Side-chain edits in a nanobody directed at a minor tail protein

Target, minor tail protein (possibly a single domain): MTESDFGMTPDTADDNPVNTFPPNVFPLGAAVTVAYGSNERPFCTLGNLYRILGYLTGEVPGADDINSVIAECRHHVTHQLPTDMRTENPPPPPGDDVADIAWLGTVIGKYGPRITLTAMPGSPNNPTASDTTEGSTDA

Starting nanobody: QVQLVESGGGLVQSGDSLRLSCTASGRTFSIFSMGWYRQAPGKRRELVADIYVGDYTYYADSVKGRFTISRDNTKDTVYLQMNSLKPEDTAVYYCNAESFILDAEYWGKGTQVTVSS

Folding the sequences together gives this model.
């Protein structure tokens, strides 16, 4: 008996657009926003900013709380970035959105467009090292 | 109303080349990063190549040296030149455009690429 004898294997599985990324994988720009940016200097869409902060803490912040939650998460996220990223690729001075876009492109070209992150210690999303815990016991 | 329309897909033999095009309409895309993703049956959609503002490019490891992304801002078009195609490249290829400055993201409907051995 094949794993999906038929036809639900094409694009209707967990890898459809809703599930394009695993829940612990983010655009690099989202992680950069937490580590180096703010609600006023994002390097990702607002939707991805809410998604990364909700993942890291277990609760999607309210709009007024975004910067305080960024600050809470900053050290934990920065520690997971490539160690030479900032020193080899300093971000431009704030205030120039086009420069920020171009800089992010440089960093993505060097380090990749995506990053896998662990959630904050004590978060509901950090009960284990992996969100595939059930799958690992099946292996 | 914004639209991304892919073209250039088809059925080819292993070792052949194809060139995909994605034309944007409905707004100027000069401050968008643009790119190509692909999704094979039973797999998640994966990034193939991106081109960012400032013309930096990124390629998935599986396509480096074989695929080239480029853009023509006068036509609001991004291209993917795919050389030395392999059966593993078989997928629906989707065009993507994103700007975090505008907080906007768009996807095309996709074009099928099939590489037979």
């Amino acid at each position: 008996m094949t794993e999906s004898d038929f036809g639900m294997t094409p694009d209707t599985a967990d890898d459809n657009p809703v599930n394009t990324f695993p829940p612990n994988v983010f655009p690099l720009g989202a992680a950069v926003t937490v580590a180096y940016g703010s609600n006023e200097r994002p390097f990702c869409t607002l939707g991805n900013l809410y998604r990364i902060l909700g993942y890291l803490t277990g609760e999607v912040p309210g709009a007024d709380d975004i910067n305080s939650v960024i600050a809470e998460c900053r050290h934990h996220v920065t520690h997971q970035l490539p160690t030479d990223m900032r020193t080899e690729n300093p971000p431009p001075p704030p205030g120039d959105d086009v420069a920020d876009i171009a800089w992010l492109g440089t960093v993505i070209g060097k380090y990749g467009p995506r990053i896998t992150l662990t959630a904050m210690p004590g978060s509901p999303n950090n009960p284990t090292a992996s969100d595939t815990t059930e799958g690992s016991t099946d292996a | 109303q914004v639209q991304l329309v892919e073209s250039g897909g088809g059925l080819v033999q292993s070792g052949d080349s194809l060139r995909l095009s994605c034309t944007a309409s409905g707004r100027t895309f000069s401050i968008f990063s643009m790119g190509w993703y692909r999704q094979a049956p039973g797999k998640r959609r994966e990034l193939v190549a991106d081109i960012y503002v400032g013309d930096y490019t990124y390629y998935a490891d599986s396509v480096k040296g074989r695929f080239t992304i480029s853009r023509d801002n006068t036509k609001d078009t991004v291209y993917l030149q795919m050389n030395s195609l392999k059966p593993e490249d078989t997928a629906v290829y989707y065009c993507n455009a994103e700007s975090f400055i505008l907080d906007a993201e768009y996807w095309g409907k996709g074009t099928q690429v099939t590489v037979s051995s």

The site combines a target loop around P42 to T45, a helical face from D97 to G109, and the loop that follows. The nanobody's CDR3 meets the first loop and the start of the helix, while CDR2 lies farther along it. All structures and effects on binding here are computed predictions, with no experimental measurement behind them. Residues are numbered sequentially along each chain, and each step is compared with the parent sequence, the best design up to that point.

The first step, D103M in CDR3, is predicted to destabilize the complex severely. Aspartate hydrogen-bonds to the backbone of target L46, a role the methionine side chain cannot readily fill. The variant has no reliable pose, so its contacts are unknown.

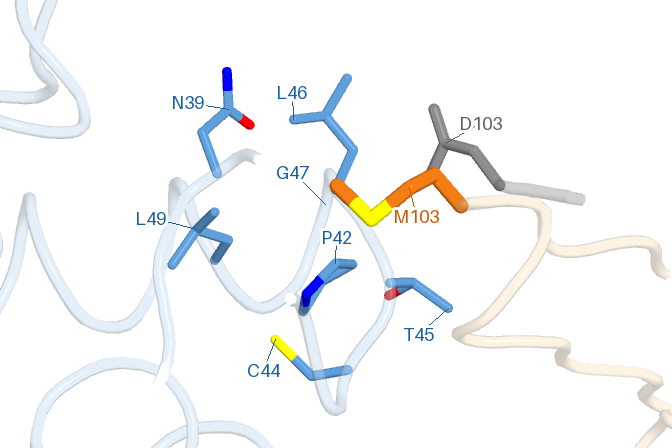
D103M near target T45 and L46, with the old side chain gray, the new one orange and target residues blue. Dashes in these pictures mark polar contacts in a single prediction; only those that persist from model to model count as bonds in the text.

With Y56W in CDR2, the modelled interaction gets weaker. Tyrosine rests against target G105 and T106 and hydrogen-bonds to T106. Tryptophan instead bonds to the G105 backbone and meets G109 in a shifted pose, suggesting that the larger ring fits this helix less well.

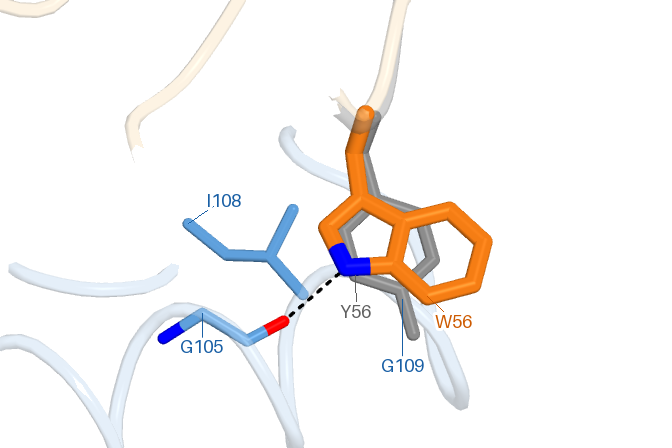
Y56W beside target G105, I108 and G109, with the old binder overlaid on the new pose.

Y58E, also in CDR2, is predicted to boost binding greatly. Tyrosine lies against target G112 and P113; glutamate keeps the P113 contact and forms a salt bridge with R114, the likely source of the gain. As the nanobody shifts, its Y56 trades target G105 and T106 for I108. The edit enters the parent sequence.

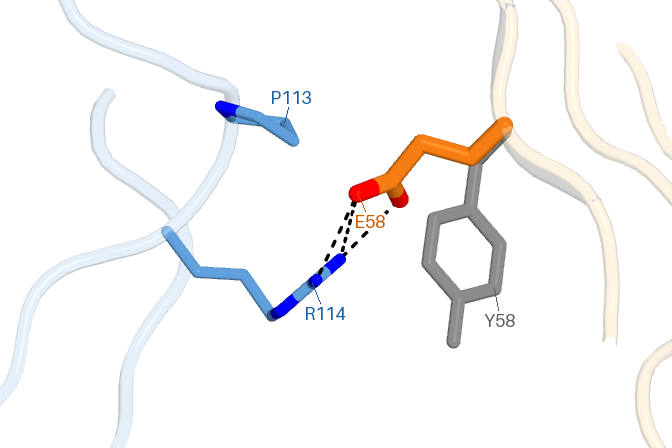
Y58E beside target P113 and R114, with the old binder overlaid on the new pose.

Combining E58Q/S99T/F100T/D103F gives a large predicted loss. These edits remove the charge paired with target R114, the aspartate bonded to L46, and the CDR3 ring that covers P42, F43, C44, I101 and L104. No dependable pose emerges, and the blame cannot be divided.

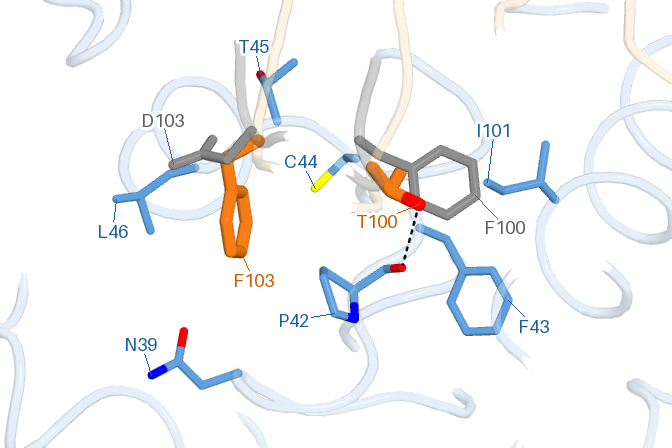
F100T and D103F near target P42 to L46.

E58N/E98I/S99N/F100V is computed to be highly unfavorable. Again the partner of target R114 is neutralized and the ring at position 100 is removed, while CDR3 residue E98, which lies against target T45, becomes hydrophobic. With the pose uncertain, no single cause stands out.

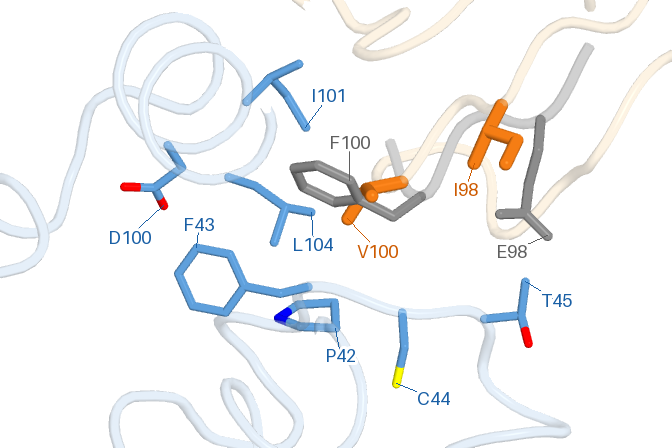
F100V and E98I near target P42 to T45 and L104.

G54W in CDR2 is predicted to diminish binding sharply. The glycine only grazes target G105, and the variant has no convincing pose. There may be too little room beside the helix for tryptophan, or the loop may need glycine's flexibility.

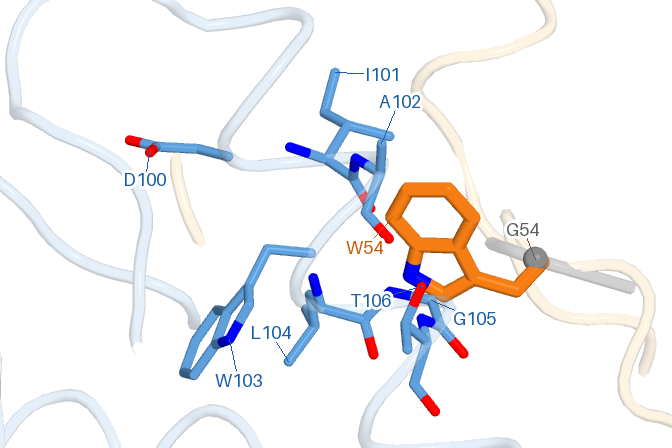
G54W overlaid on the earlier pose, near target D100 to T106.

After I101N in CDR3, the modelled interaction becomes much weaker. The nanobody's isoleucine sits against target D97 and I101, whereas asparagine scarcely reaches either and the pose moves. A short, neutral polar group apparently gives up packing without gaining a partner.

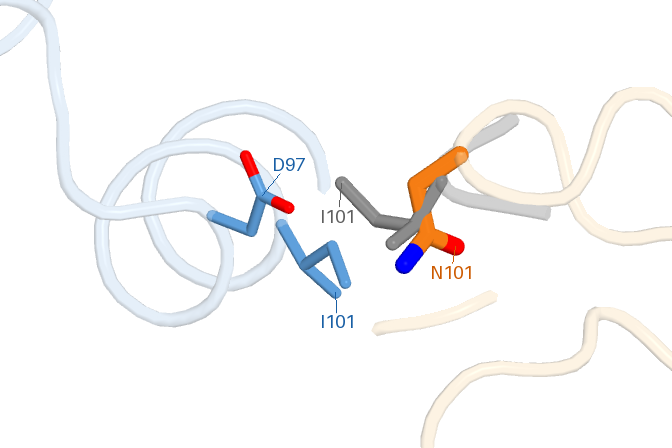
I101N beside target D97 and I101.

V53T/G54V/E58R/A104Y is predicted to destabilize the complex greatly. V53 in CDR2 had contacted target I101 and L104, while G54 and CDR3 residue A104 made only marginal contact. Arginine at 58 could repel target R114, but with several edits and no trustworthy pose this remains conjecture.

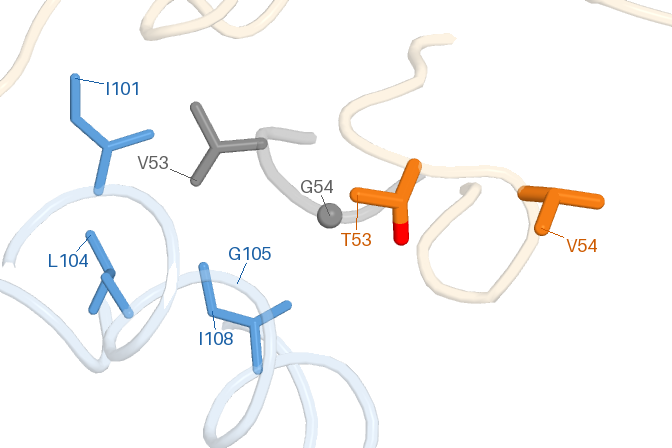
V53T and G54V overlaid on the earlier pose, near target I101, L104, G105 and I108.

I101R brings a large predicted loss. Arginine keeps isoleucine's contacts and adds salt bridges to target D97 and D100 and a hydrogen bond to the P42 backbone. However, it approaches the like-charged R41, and in the shifted pose nanobody E58 and E98 lose their packing against target P113 and T45. These costs may outweigh the new bonds.

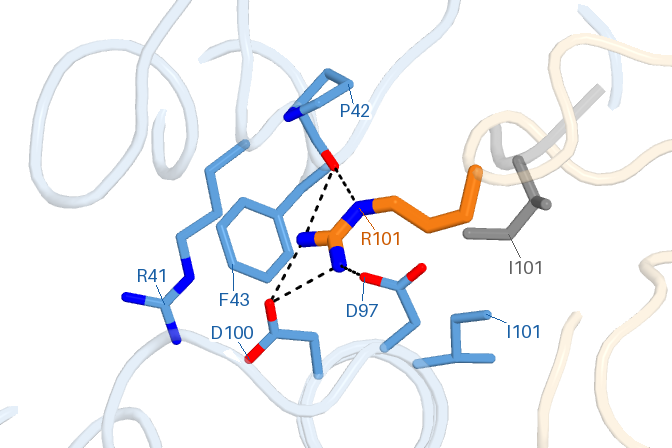
I101R among target R41, P42, D97 and D100.

F29S in CDR1 is computed to be favorable. Phenylalanine has no consistent target contact and serine only brushes target I101, so the effect is probably indirect. The pose adjusts, bringing nanobody F32 against target L104, G105 and I108, although a few contacts elsewhere are lost. S29 is carried forward.

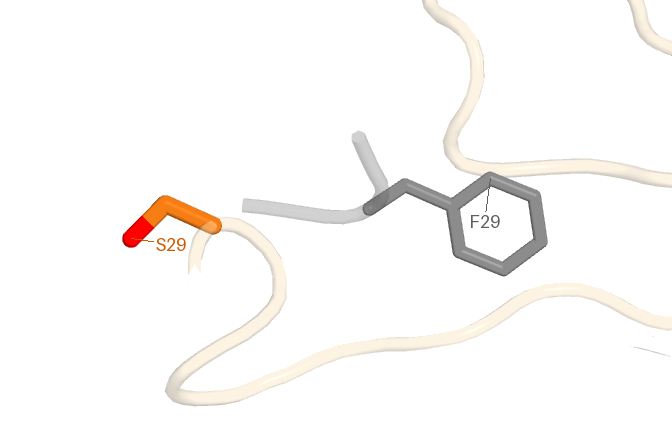
F29S with the old binder overlaid on the new pose and no target residue close enough to draw.

With S30P/Y52F/Y56F/F100W, the modelled interaction gets far weaker. Proline in CDR1 gains contact with target I101, but both CDR2 rings lose their hydroxyls and some packing: position 52 leaves I108, and position 56 leaves G109 and G112. Tryptophan reaches target T45 and D100 but gives up L104. Reduced coverage of the helix may contribute, though no edit is isolated.

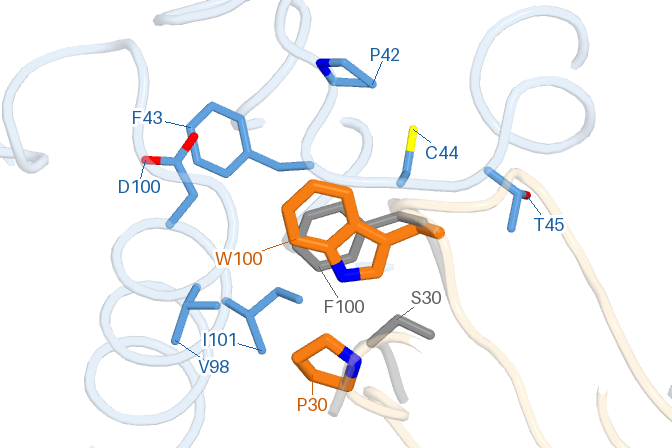
F100W and S30P near target P42 to T45, D100 and I101.

F32L/F100V/I101K/D103M is predicted to stabilize the complex, and all four edits are kept. In a shifted pose, L32 retains target L104 and I108, and the smaller V100 retains F43, C44 and L104. K101 forms salt bridges with target D97 and D100 and bonds to the P42 backbone, despite nearby R41. M103 lies against target P42, T45, L46 and L49 and bonds to L46 through its own backbone. Since D103M alone was a predicted loss, context seems to matter; perhaps shrinking position 100 lets CDR3 settle differently.

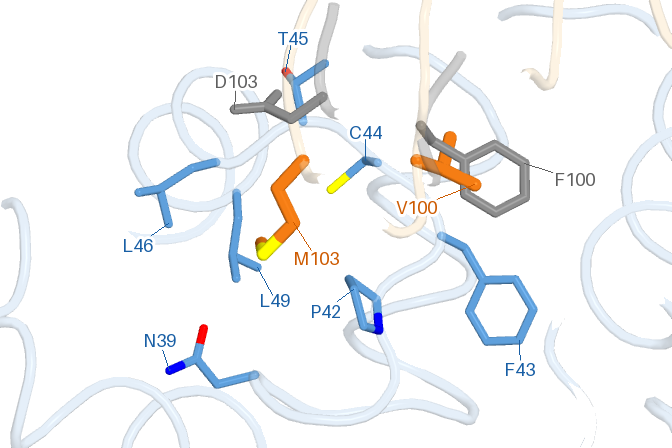
F100V and D103M near target P42 to L46 and L49.

Y52L in CDR2 is predicted to diminish binding steeply. Tyrosine spans target I108 and P113, but leucine reaches only I108, and nanobody V100 loses target L104. The ring's reach seems to help seat the nanobody.

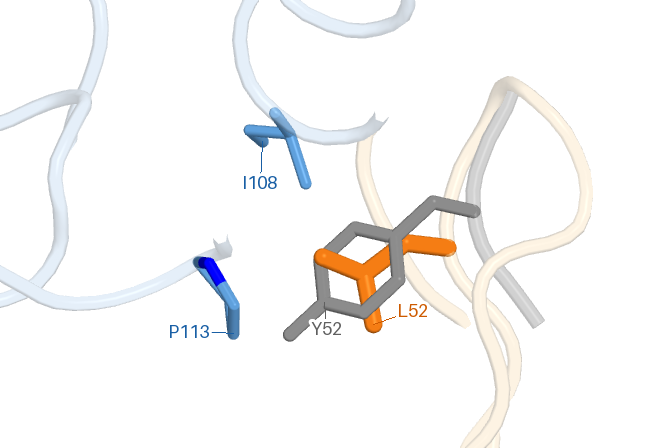
Y52L beside target I108 and P113.

S29R leaves predicted binding essentially unchanged, and serine stays. Like serine, arginine makes only glancing contact, here with target V98 and I101, as suits a peripheral position. Nanobody M103 loses its contact with target L49.

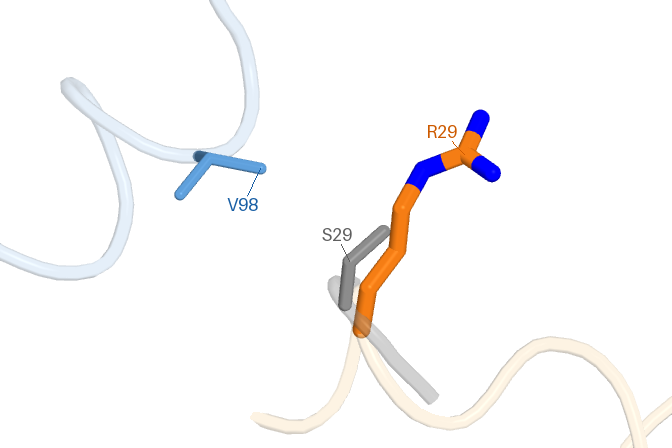
S29R near target V98.

The reversion L32F is computed to be unfavorable. Phenylalanine keeps target L104 and I108 and adds G105, but the pose shifts. The contacts do not explain the loss, though leucine may simply fit this background better.

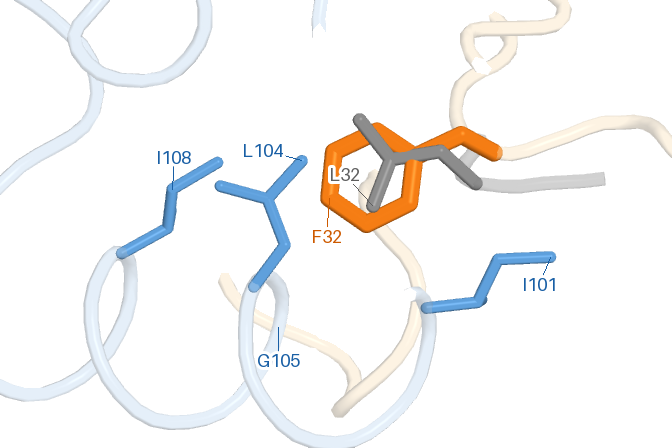
L32F beside target L104, G105 and I108.

L32K also weakens the modelled interaction. Lysine meets the same target residues, L104 and I108, but places a charge by a hydrophobic patch, which is probably costly. The pose moves, and nanobody M103 loses target L49.

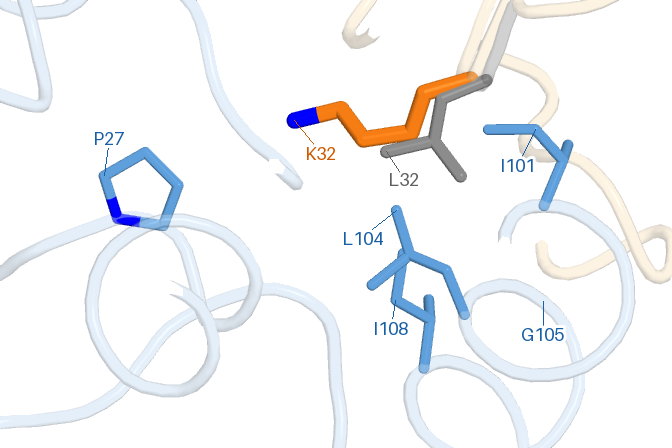
L32K beside target L104 and I108.

S29Y/I31P/Y52W/Y56K yields a predicted loss. The two CDR1 positions lose their faint contact with target I101, W52 adds target P27, and K56 gives up G109. In the shifted pose, nanobody D50 pairs with target R114, but L32 leaves target I108 and V100 leaves L104. Poorer hydrophobic packing may be responsible, though the edits cannot be separated.

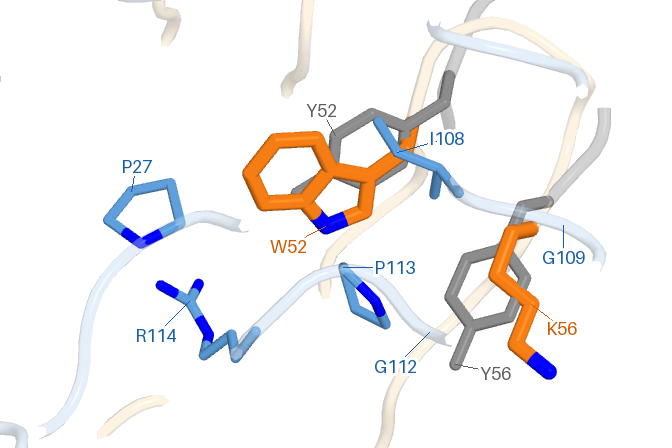
Y56K and Y52W near target P27, I108, G109 and P113.

The best design carries F29S/F32L/Y58E/F100V/I101K/D103M. It has a confidently modelled interface and is predicted to bind far more strongly than the starting nanobody.

Final sequence: QVQLVESGGGLVQSGDSLRLSCTASGRTSSILSMGWYRQAPGKRRELVADIYVGDYTEYADSVKGRFTISRDNTKDTVYLQMNSLKPEDTAVYYCNAESVKLMAEYWGKGTQVTVSS

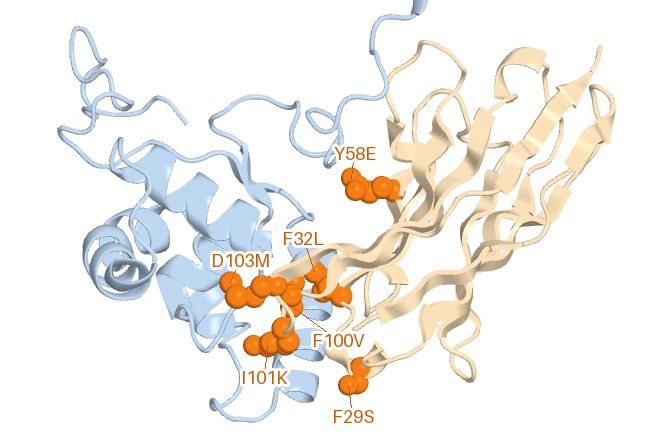
The final complex, with the target pale blue, the nanobody pale orange and side chains that differ from the start as orange spheres.

For this target, the predictions favor a hydrophobic center flanked by complementary charges. Target L104 and I108 suit leucine at nanobody position 32, while tyrosines at 52 and 56 cover target I108 and P113. Glutamate at 58 pairs with target R114 and gives the clearest predicted gain from a single edit. In CDR3, the favored arrangement places valine at 100 against target F43, C44 and L104, lysine at 101 by D97 and D100, and methionine at 103 against L46 and L49. These three are supported only as a set, introduced alongside L32. At peripheral position 29, serine and arginine serve about equally.

The predictions argue against tryptophan at nanobody position 54 or 56, leucine at 52, and lysine or, in the final background, phenylalanine at 32. They also disfavor asparagine or arginine at 101 and methionine at 103 as lone edits. Every variant that replaces E58 fares much worse in the models, although each carries other edits. New salt bridges appear to help only when the surrounding packing largely survives.